Biochemist: The target is a DUF72 domain-containing protein from Fructilactobacillus.

Target sequence: MIKIGLATWTDHPYLSEQHKPKITLPEYTDFFPIVEVDSPFYAIPKVEWVQKWVSDVPDDFQFIVKANSKMTKTPMQNQLELSDEELEKLFVRFKEAFQQMIDTGKLASFLFQFPPSFACNQTNIQYLRQIRQWMGKLPLSIEFRNSSWAGPEIGKDAADFLSSLKMTEVVVDEPHQLYNGVPFAPVITNRNFVYLRLHGQNEAAWAKGTRERYRYRYSKLELERIAKVAVELSQSADEVAIIFNNNTGKAAAKNAIQLQEILHLKGNQQAAMQLDLF

Starting minibinder: MSKKDEVREFMEIFLIGLDPEDVEEFVNAFERYGKLDLLKSPEDIKDFYSFYADDPEDFEKFLKK

Structure prediction before any mutation:
């Protein structure tokens, strides 16, 4: 089963006839069956807001929730470092904030996007084991930004390691040949859930290291290639989630709708139509 | 549109699930200490909000300096 969605629900004026700057969650669910919620990276939401999100969506709607920056050890300005005890308590608070989303079956995965400084070494390998332990059996997806995890000698071993922890290795589409990004390398490390994140191929802006790195519009030919990969993965995985993050120029929603058309998927009918076909 | 209004608008679009009272306290703290100039980019807004959410008292002490 293939599900297409966007990073955040709010910043997609293409989804409104009036092209308003803020889309509501109920409006978003008319177009896509899944969303990636990125704001928890900066601050854990209050429980009442998460409860409202859960109540605003259909029973079969899915959320991917980005882990907090402290949970991925992402350096941020003015950020205090946590002791191991404080970090464990943060994991407890994070899970508690999303407990109703978990209990209602609306949590697809927690996304742990690591910084470029998170290289493949024994300390970081042990931290992934610790994340599995603190998160119990909850669904986890791991995105690396350091190429040491994807190297020709280590990439297979890294995938096998994530598989042993029942962690999804996130498949990213981003520039990688000019600036040592992570290559597009489809892999299944968790048969229950495969996760593609599409950042775009803006090589010029990637070199500058600005937010313009996500200013990209996928061509029809590129989307057809992605569609073929997604179909191939769906033959060996229960779910394939595709999240468009190419939104600096607001292209993500239109590209996602184009991909739905290529795959013969339709908004809220996406899950029902796939069940009828499969 | 004031700088405060621009910051609030960015926060409503990019930082989903924020409590309106927390947003107001955050923005007003910058204005109170004459530090709105620190909010030069969306990334600054996100970084400083993470600091505020983590420890509002230390955040205030930082701005007072």
């Amino acid at each position: 089963m293939i599900k297409i969605g966007l990073a955040t629900w709010t910043d997609h004026p293409y989804l409104s006839e009036q092209h308003k700057p803020k889309i509501t969650l109920p409006e978003y669910t008319d177009f896509f069956p899944i969303v990636e919620v990125d704001s928890p990276f900066y601050a854990i939401p209050k429980v009442e807001w998460v409860q409202k999100w859960v109540s605003d969506v259909p029973d079969d709607f899915q959320f991917i929730v980005k882990a907090n920056s402290k949970m991925t050890k992402t350096p941020m300005q003015n950020q205090l470092e946590l002791s191991d005890e404080e970090l464990e308590k943060l994991f407890v608070r994070f899970k508690e904030a999303f407990q109703q989303m978990i209990d209602t079956g609306k949590l697809a995965s927690f996304l742990f996007q690591f910084p470029p400084s998170f290289a493949c070494n024994q300390t970081n390998i042990q931290y992934l084991r610790q994340i599995r332990q603190w998160m119990g059996k909850l669904p986890l997806s791991i995105e690396f930004r350091n190429s040491s995890w994807a190297g020709p000698e280590i990439g297979k071993d890294a995938a096998d390691f994530l598989s042993s922890l029942k962690m999804t290795e996130v498949v990213v589409d981003e520039p990688h040949q000019l600036y040592n990004g992570v290559p597009f390398a489809p892999v299944i490390t968790n048969r229950n859930f495969v996760y593609l994140r599409l950042h775009g191929q803006n090589e010029a802006a990637w070199a500058k290291g600005t937010r313009e790195r996500y200013r990209y519009r996928y061509s029809k030919l590129e989307l057809e290639r992605i569609a073929k990969v997604a179909v191939e993965l769906s033959q060996s995985a229960d779910e394939v989630a595709i999240i468009f993050n190419n939104n600096t120029g607001k292209a993500a929603a239109k590209n996602a709708i184009q991909l739905q058309e290529i795959l013969h998927l339709k908004g809220n009918q996406q899950a029902a139509m796939q069940l009828d076909l499969f | 549109m004031s700088k405060k209004d621009e910051v609030r608008e960015f926060m409503e679009i990019f930082l989903i699930g924020l409590d309106p009272e927390d947003v107001e306290e955050f923005v007003n703290a910058f204005e109170r200490y004459g530090k709105l100039d620190l909010l030069k980019s969306p990334e600054d807004i996100k970084d400083f909000y993470s600091f505020y959410a983590d420890d509002p008292e230390d955040f205030e002490k930082f701005l007072k300096k």

All structures and binding effects here, however plausible, are computed rather than measured.

Does the first binder edit, p.Phe51Lys, leave binding unchanged?

Structural biologist: No, predicted binding goes down. Phe51, in helix 3, rests against the target's Asn78. The lysine cannot be placed reliably, so lost packing is only a possible cause. The starting design remains the parent, the best so far and the basis for the next step.

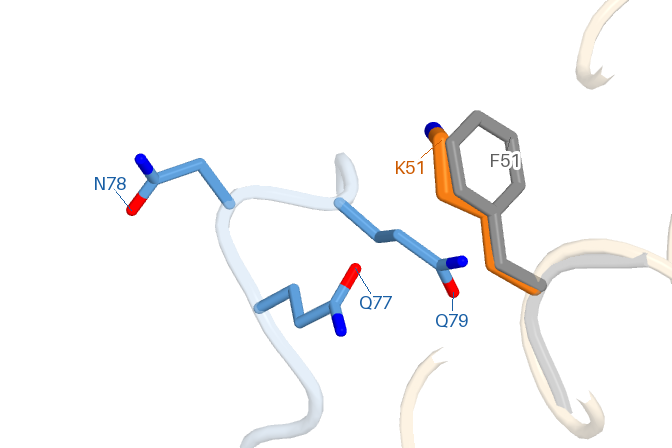
Binder edit p.Phe51Lys, with the old side chain gray, the new one orange, and target Gln77, Asn78 and Gln79 blue. These views use one predicted model apiece and draw its polar contacts as dashes; the text counts only contacts that most of the models share.

Biochemist: Is the variant combining p.Asp47Ser and p.Asp58Lys better, worse or tied?

Structural biologist: Better, by prediction. In helix 3, Asp47 lies against target Met76, whereas serine only grazes Met76 and Gln77. In helix 4, Lys58 settles against target Leu80, which aspartate hardly reaches. Neither edit can be credited alone, and both enter the parent.

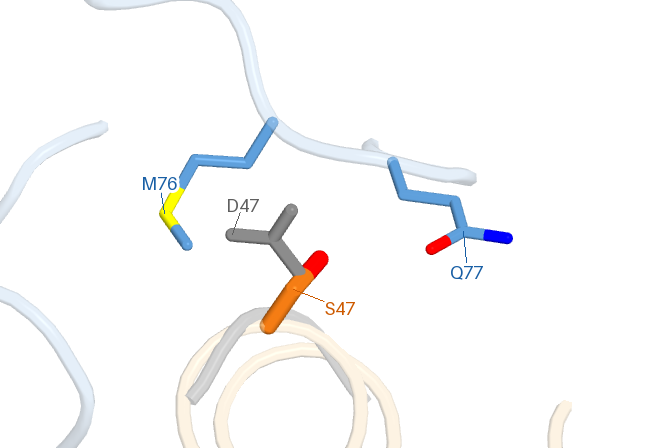
The p.Asp47Ser edit beside target Met76 and Gln77.

Biochemist: With p.Phe51Asn and p.Phe62Thr, would the binder lose grip?

Structural biologist: Yes, its modelled grip loosens. Asn51 trades the ring's packing against target Asn78 for a hydrogen bond to that residue's backbone. In helix 4, Phe62 brushes the same residue, while threonine makes no lasting contact. Either edit could be responsible, and neither is kept.

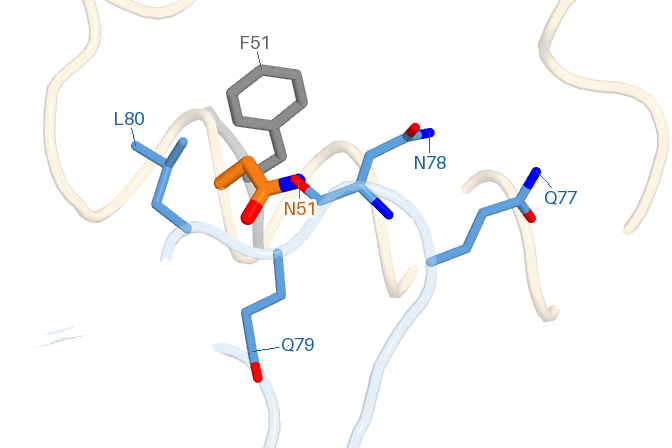
The p.Phe51Asn edit with target Gln77 through Leu80.

Biochemist: Tell me whether p.Ser50Trp affects binding.

Structural biologist: It seems to: predicted binding weakens greatly. Ser50, in helix 3, nestles against target Tyr42 and hydrogen-bonds to its backbone. Tryptophan's placement is uncertain, but it is probably too bulky for a spot that suits a small hydroxyl group. Serine stays.

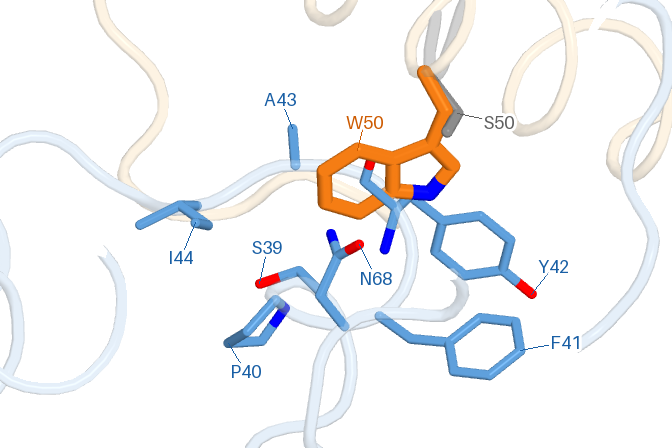
The p.Ser50Trp variant laid onto the parent's pose, near target Ser39 through Ile44.

Biochemist: Is the p.Lys58Ile variant a stronger binder than the parent, or a weaker one?

Structural biologist: Neither; it is predicted to bind about equally. Isoleucine gives up lysine's contact with target Leu80, suggesting that this helix 4 contact matters little. The parent keeps Lys58.

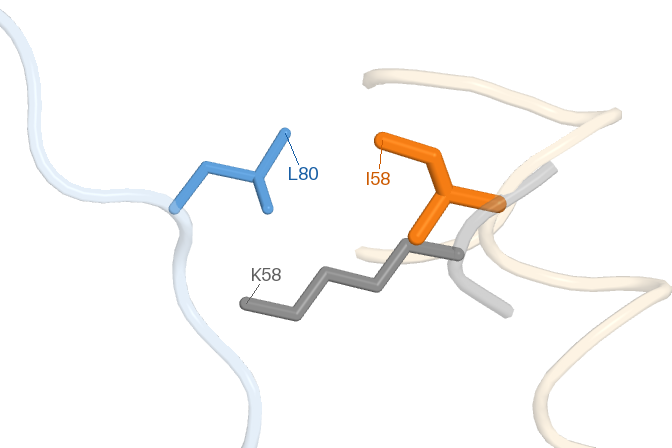
The p.Lys58Ile edit with target Leu80.

Biochemist: Does p.Gly17Phe leave binding unchanged?

Structural biologist: No, computed binding drops sharply. Gly17, in the binder's loop, lightly touches target Pro45, Lys46, Trp49 and Trp53. No dependable arrangement emerges for phenylalanine, whose ring may exceed the available room. The parent stands.

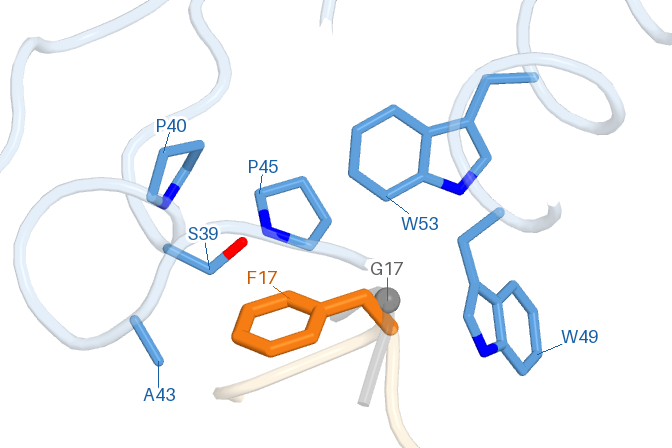
The p.Gly17Phe edit amid target residues including Pro45, Trp49 and Trp53.

Biochemist: How would you tag p.Leu15Glu: better, worse or tie?

Structural biologist: Worse, in the predictions. Leu15, in helix 1, leans on target Tyr42. Glutamate instead lies along target Thr8, Trp9 and Thr10, hydrogen-bonding to Thr8 and the Trp9 backbone. Meanwhile, binder Phe14 loses target Asp11, and binder Ile16 loses target Trp9 and its backbone hydrogen bond to Ser39. The new bonds apparently cannot repay that disruption, so leucine stays.

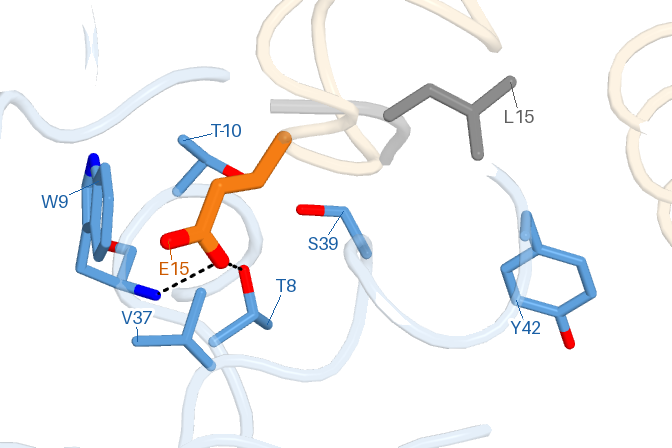
The p.Leu15Glu edit with target residues including Thr8, Trp9, Thr10 and Tyr42.

Biochemist: If the p.Ile13Arg variant were made, would it lose grip?

Structural biologist: Yes, its grip is expected to loosen. At this helix 1 position, both residues make a backbone hydrogen bond to target Thr10 and touch Asp11, so the contacts don't explain the loss. Isoleucine is retained.

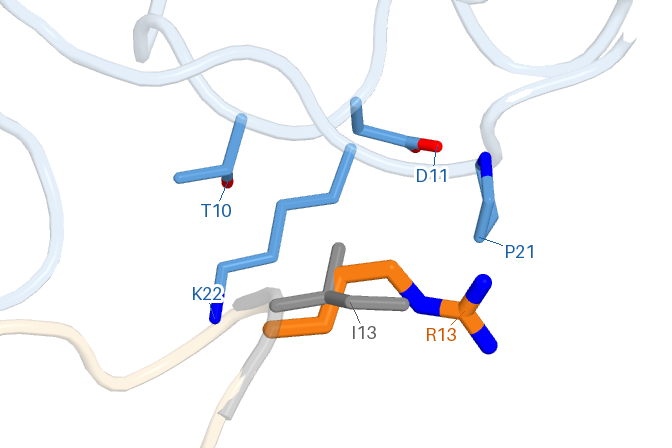
The p.Ile13Arg edit near target Thr10, Asp11, Pro21 and Lys22.

Biochemist: Tell me whether the next step, p.Leu18Ile, affects binding.

Structural biologist: It seems to: predicted binding improves. Leucine in this loop position skims target Ala43 and Trp49, and isoleucine skims only Trp49. However, neighbouring binder Asp19 gains a hydrogen bond to that tryptophan. Branching nearer the backbone may shape the loop favorably. Ile18 joins the parent.

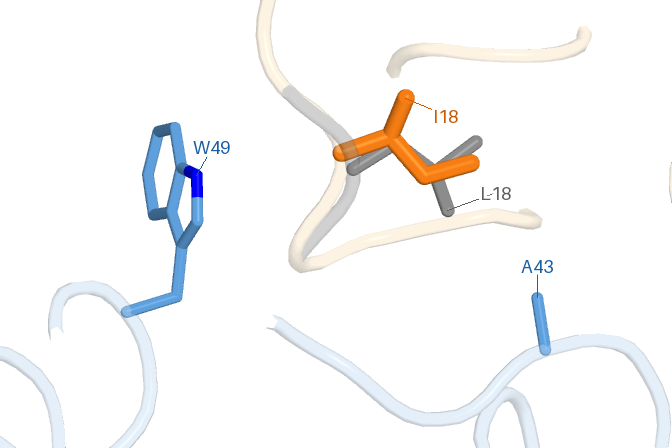
The p.Leu18Ile edit beside target Ala43 and Trp49.

Biochemist: Which describes the p.Tyr49Arg variant: stronger than the parent, or weaker?

Structural biologist: Much weaker, as modelled. Binder Tyr49, in helix 3, presses against target Ala43, which arginine scarcely reaches. An aromatic ring probably covers that small nonpolar side chain better than a flexible, charged group can. Tyrosine stays.

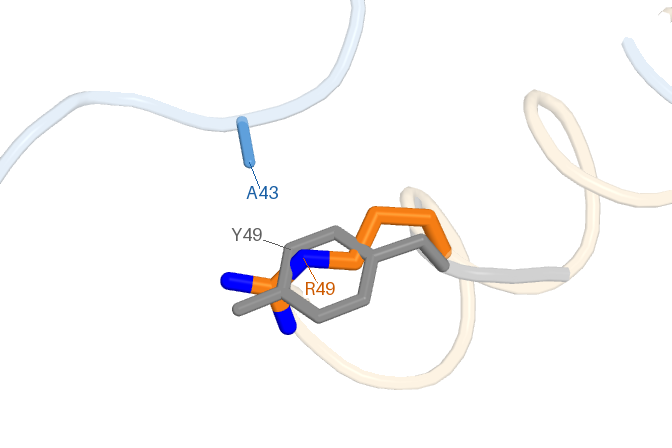
The p.Tyr49Arg edit beside target Ala43.

Biochemist: Do p.Ile13Leu and p.Asp22Asn together leave binding unchanged?

Structural biologist: Yes, predicted binding is about the same. Leu13 keeps the backbone hydrogen bond to target Thr10 and the Asp11 contact, exchanging Pro21 for packing against Thr10 and Lys22. In helix 2, neutral Asn22 loses aspartate's salt bridge to target Lys46. Elsewhere, binder Ile16 gains contact with target Thr10, and binder Glu43 hydrogen-bonds to the backbone of target Arg211. Gains and losses may cancel; neither edit carries forward.

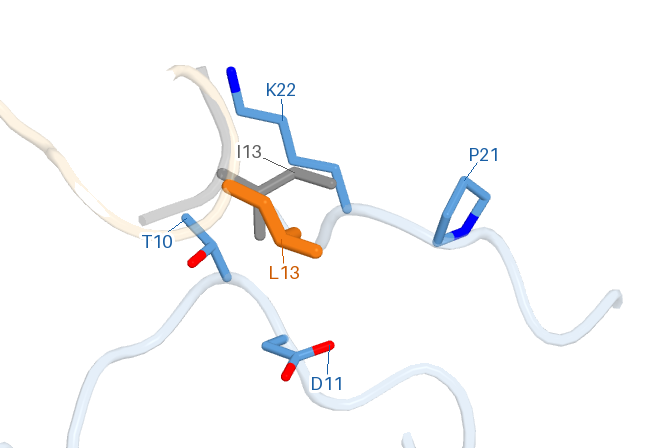
The p.Ile13Leu edit near target Thr10, Asp11, Pro21 and Lys22.

Biochemist: Tag p.Leu15Glu again, now on the parent carrying Ile18: better, worse or tie?

Structural biologist: Far worse, by prediction. Leucine still meets target Tyr42, while glutamate now has no trustworthy placement. Both steps suggest that this position prefers a nonpolar partner for the target's ring. The parent is unchanged.

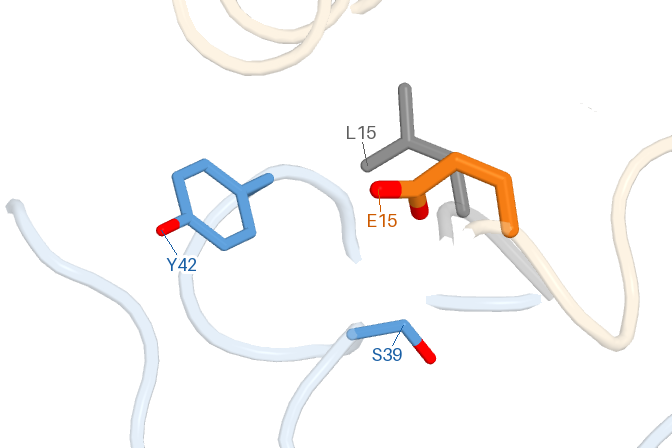
The p.Leu15Glu edit with target Ser39 and Tyr42.

Biochemist: Would p.Gly17Val cost the binder grip?

Structural biologist: No, its modelled grip tightens. Valine sits against target Trp49, which glycine only brushes. Binder Ile13 gains target Lys22, and binder Ile16 gains packing against target Thr10 and Ser39, though its backbone hydrogen bond to Ser39 disappears. Binder Asp19 also loses packing against target Lys46. A compact hydrophobic group seems to fill space too tight for phenylalanine. Val17 enters the parent.

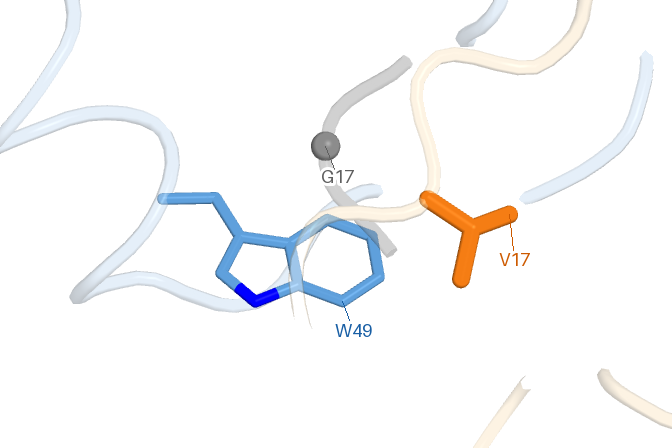
The p.Gly17Val edit beside target Trp49, with the old binder laid onto the new pose.

Biochemist: Tell me whether p.Ile16Ser affects binding.

Structural biologist: It seems to: computed binding weakens dramatically. From the loop, Ile16 spans target Trp9, Thr10, Ser39 and Trp53. Serine keeps only Thr10 and adds a hydrogen bond to Thr8. Binder Ile13 and Val17 lose target Lys22 and Trp49, respectively, although binder Asp19 escapes the like charge of target Glu48. Isoleucine probably anchors the loop, and it stays.

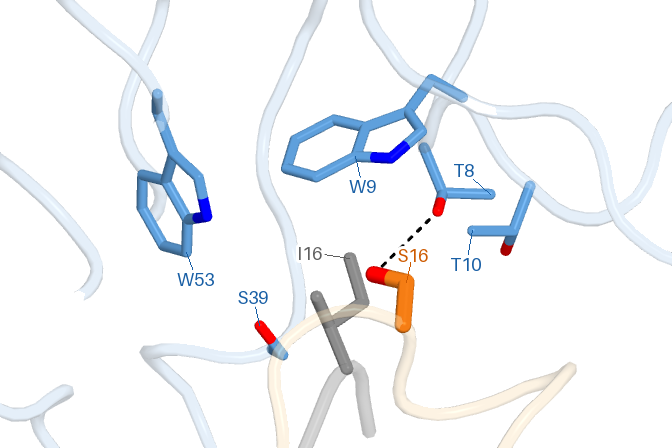
The p.Ile16Ser edit among target Thr8, Trp9, Thr10, Ser39 and Trp53.

Biochemist: Which design comes out best overall?

Structural biologist: The one carrying p.Gly17Val, p.Leu18Ile, p.Asp47Ser and p.Asp58Lys. It is predicted to bind far better than the start, with a confidently modelled interface.

Its sequence: MSKKDEVREFMEIFLIVIDPEDVEEFVNAFERYGKLDLLKSPEDIKSFYSFYADDPEKFEKFLKK

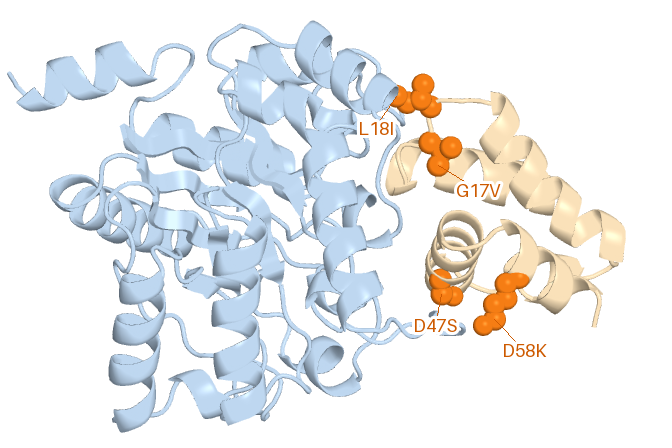
The final complex, with the target pale blue, the binder pale orange and side chains differing from the start as orange spheres.

Biochemist: What does this target want from a binder?

Structural biologist: The predictions favor a hydrophobic stretch running from helix 1 into the loop: Leu15 against target Tyr42, Ile16 against target Trp9 and Trp53, and compact, branched Val17 and Ile18 against target Trp49. Binder position 13 appears to suit an aliphatic side chain.

In helix 3, they favor small, polar Ser50 at target Tyr42, flanked by aromatic Tyr49 and Phe51 against target Ala43 and Asn78. Binder Asp19 and Asp22 form salt bridges with target Lys46, as does binder Asp54 with target Lys70, though no step isolates their value.

On the binder, the predictions discourage large rings at 17 or 50, glutamate at 15, arginine at 13 or 49, lysine at 51, and trading the hydrophobic packing at 16 for a hydrogen bond.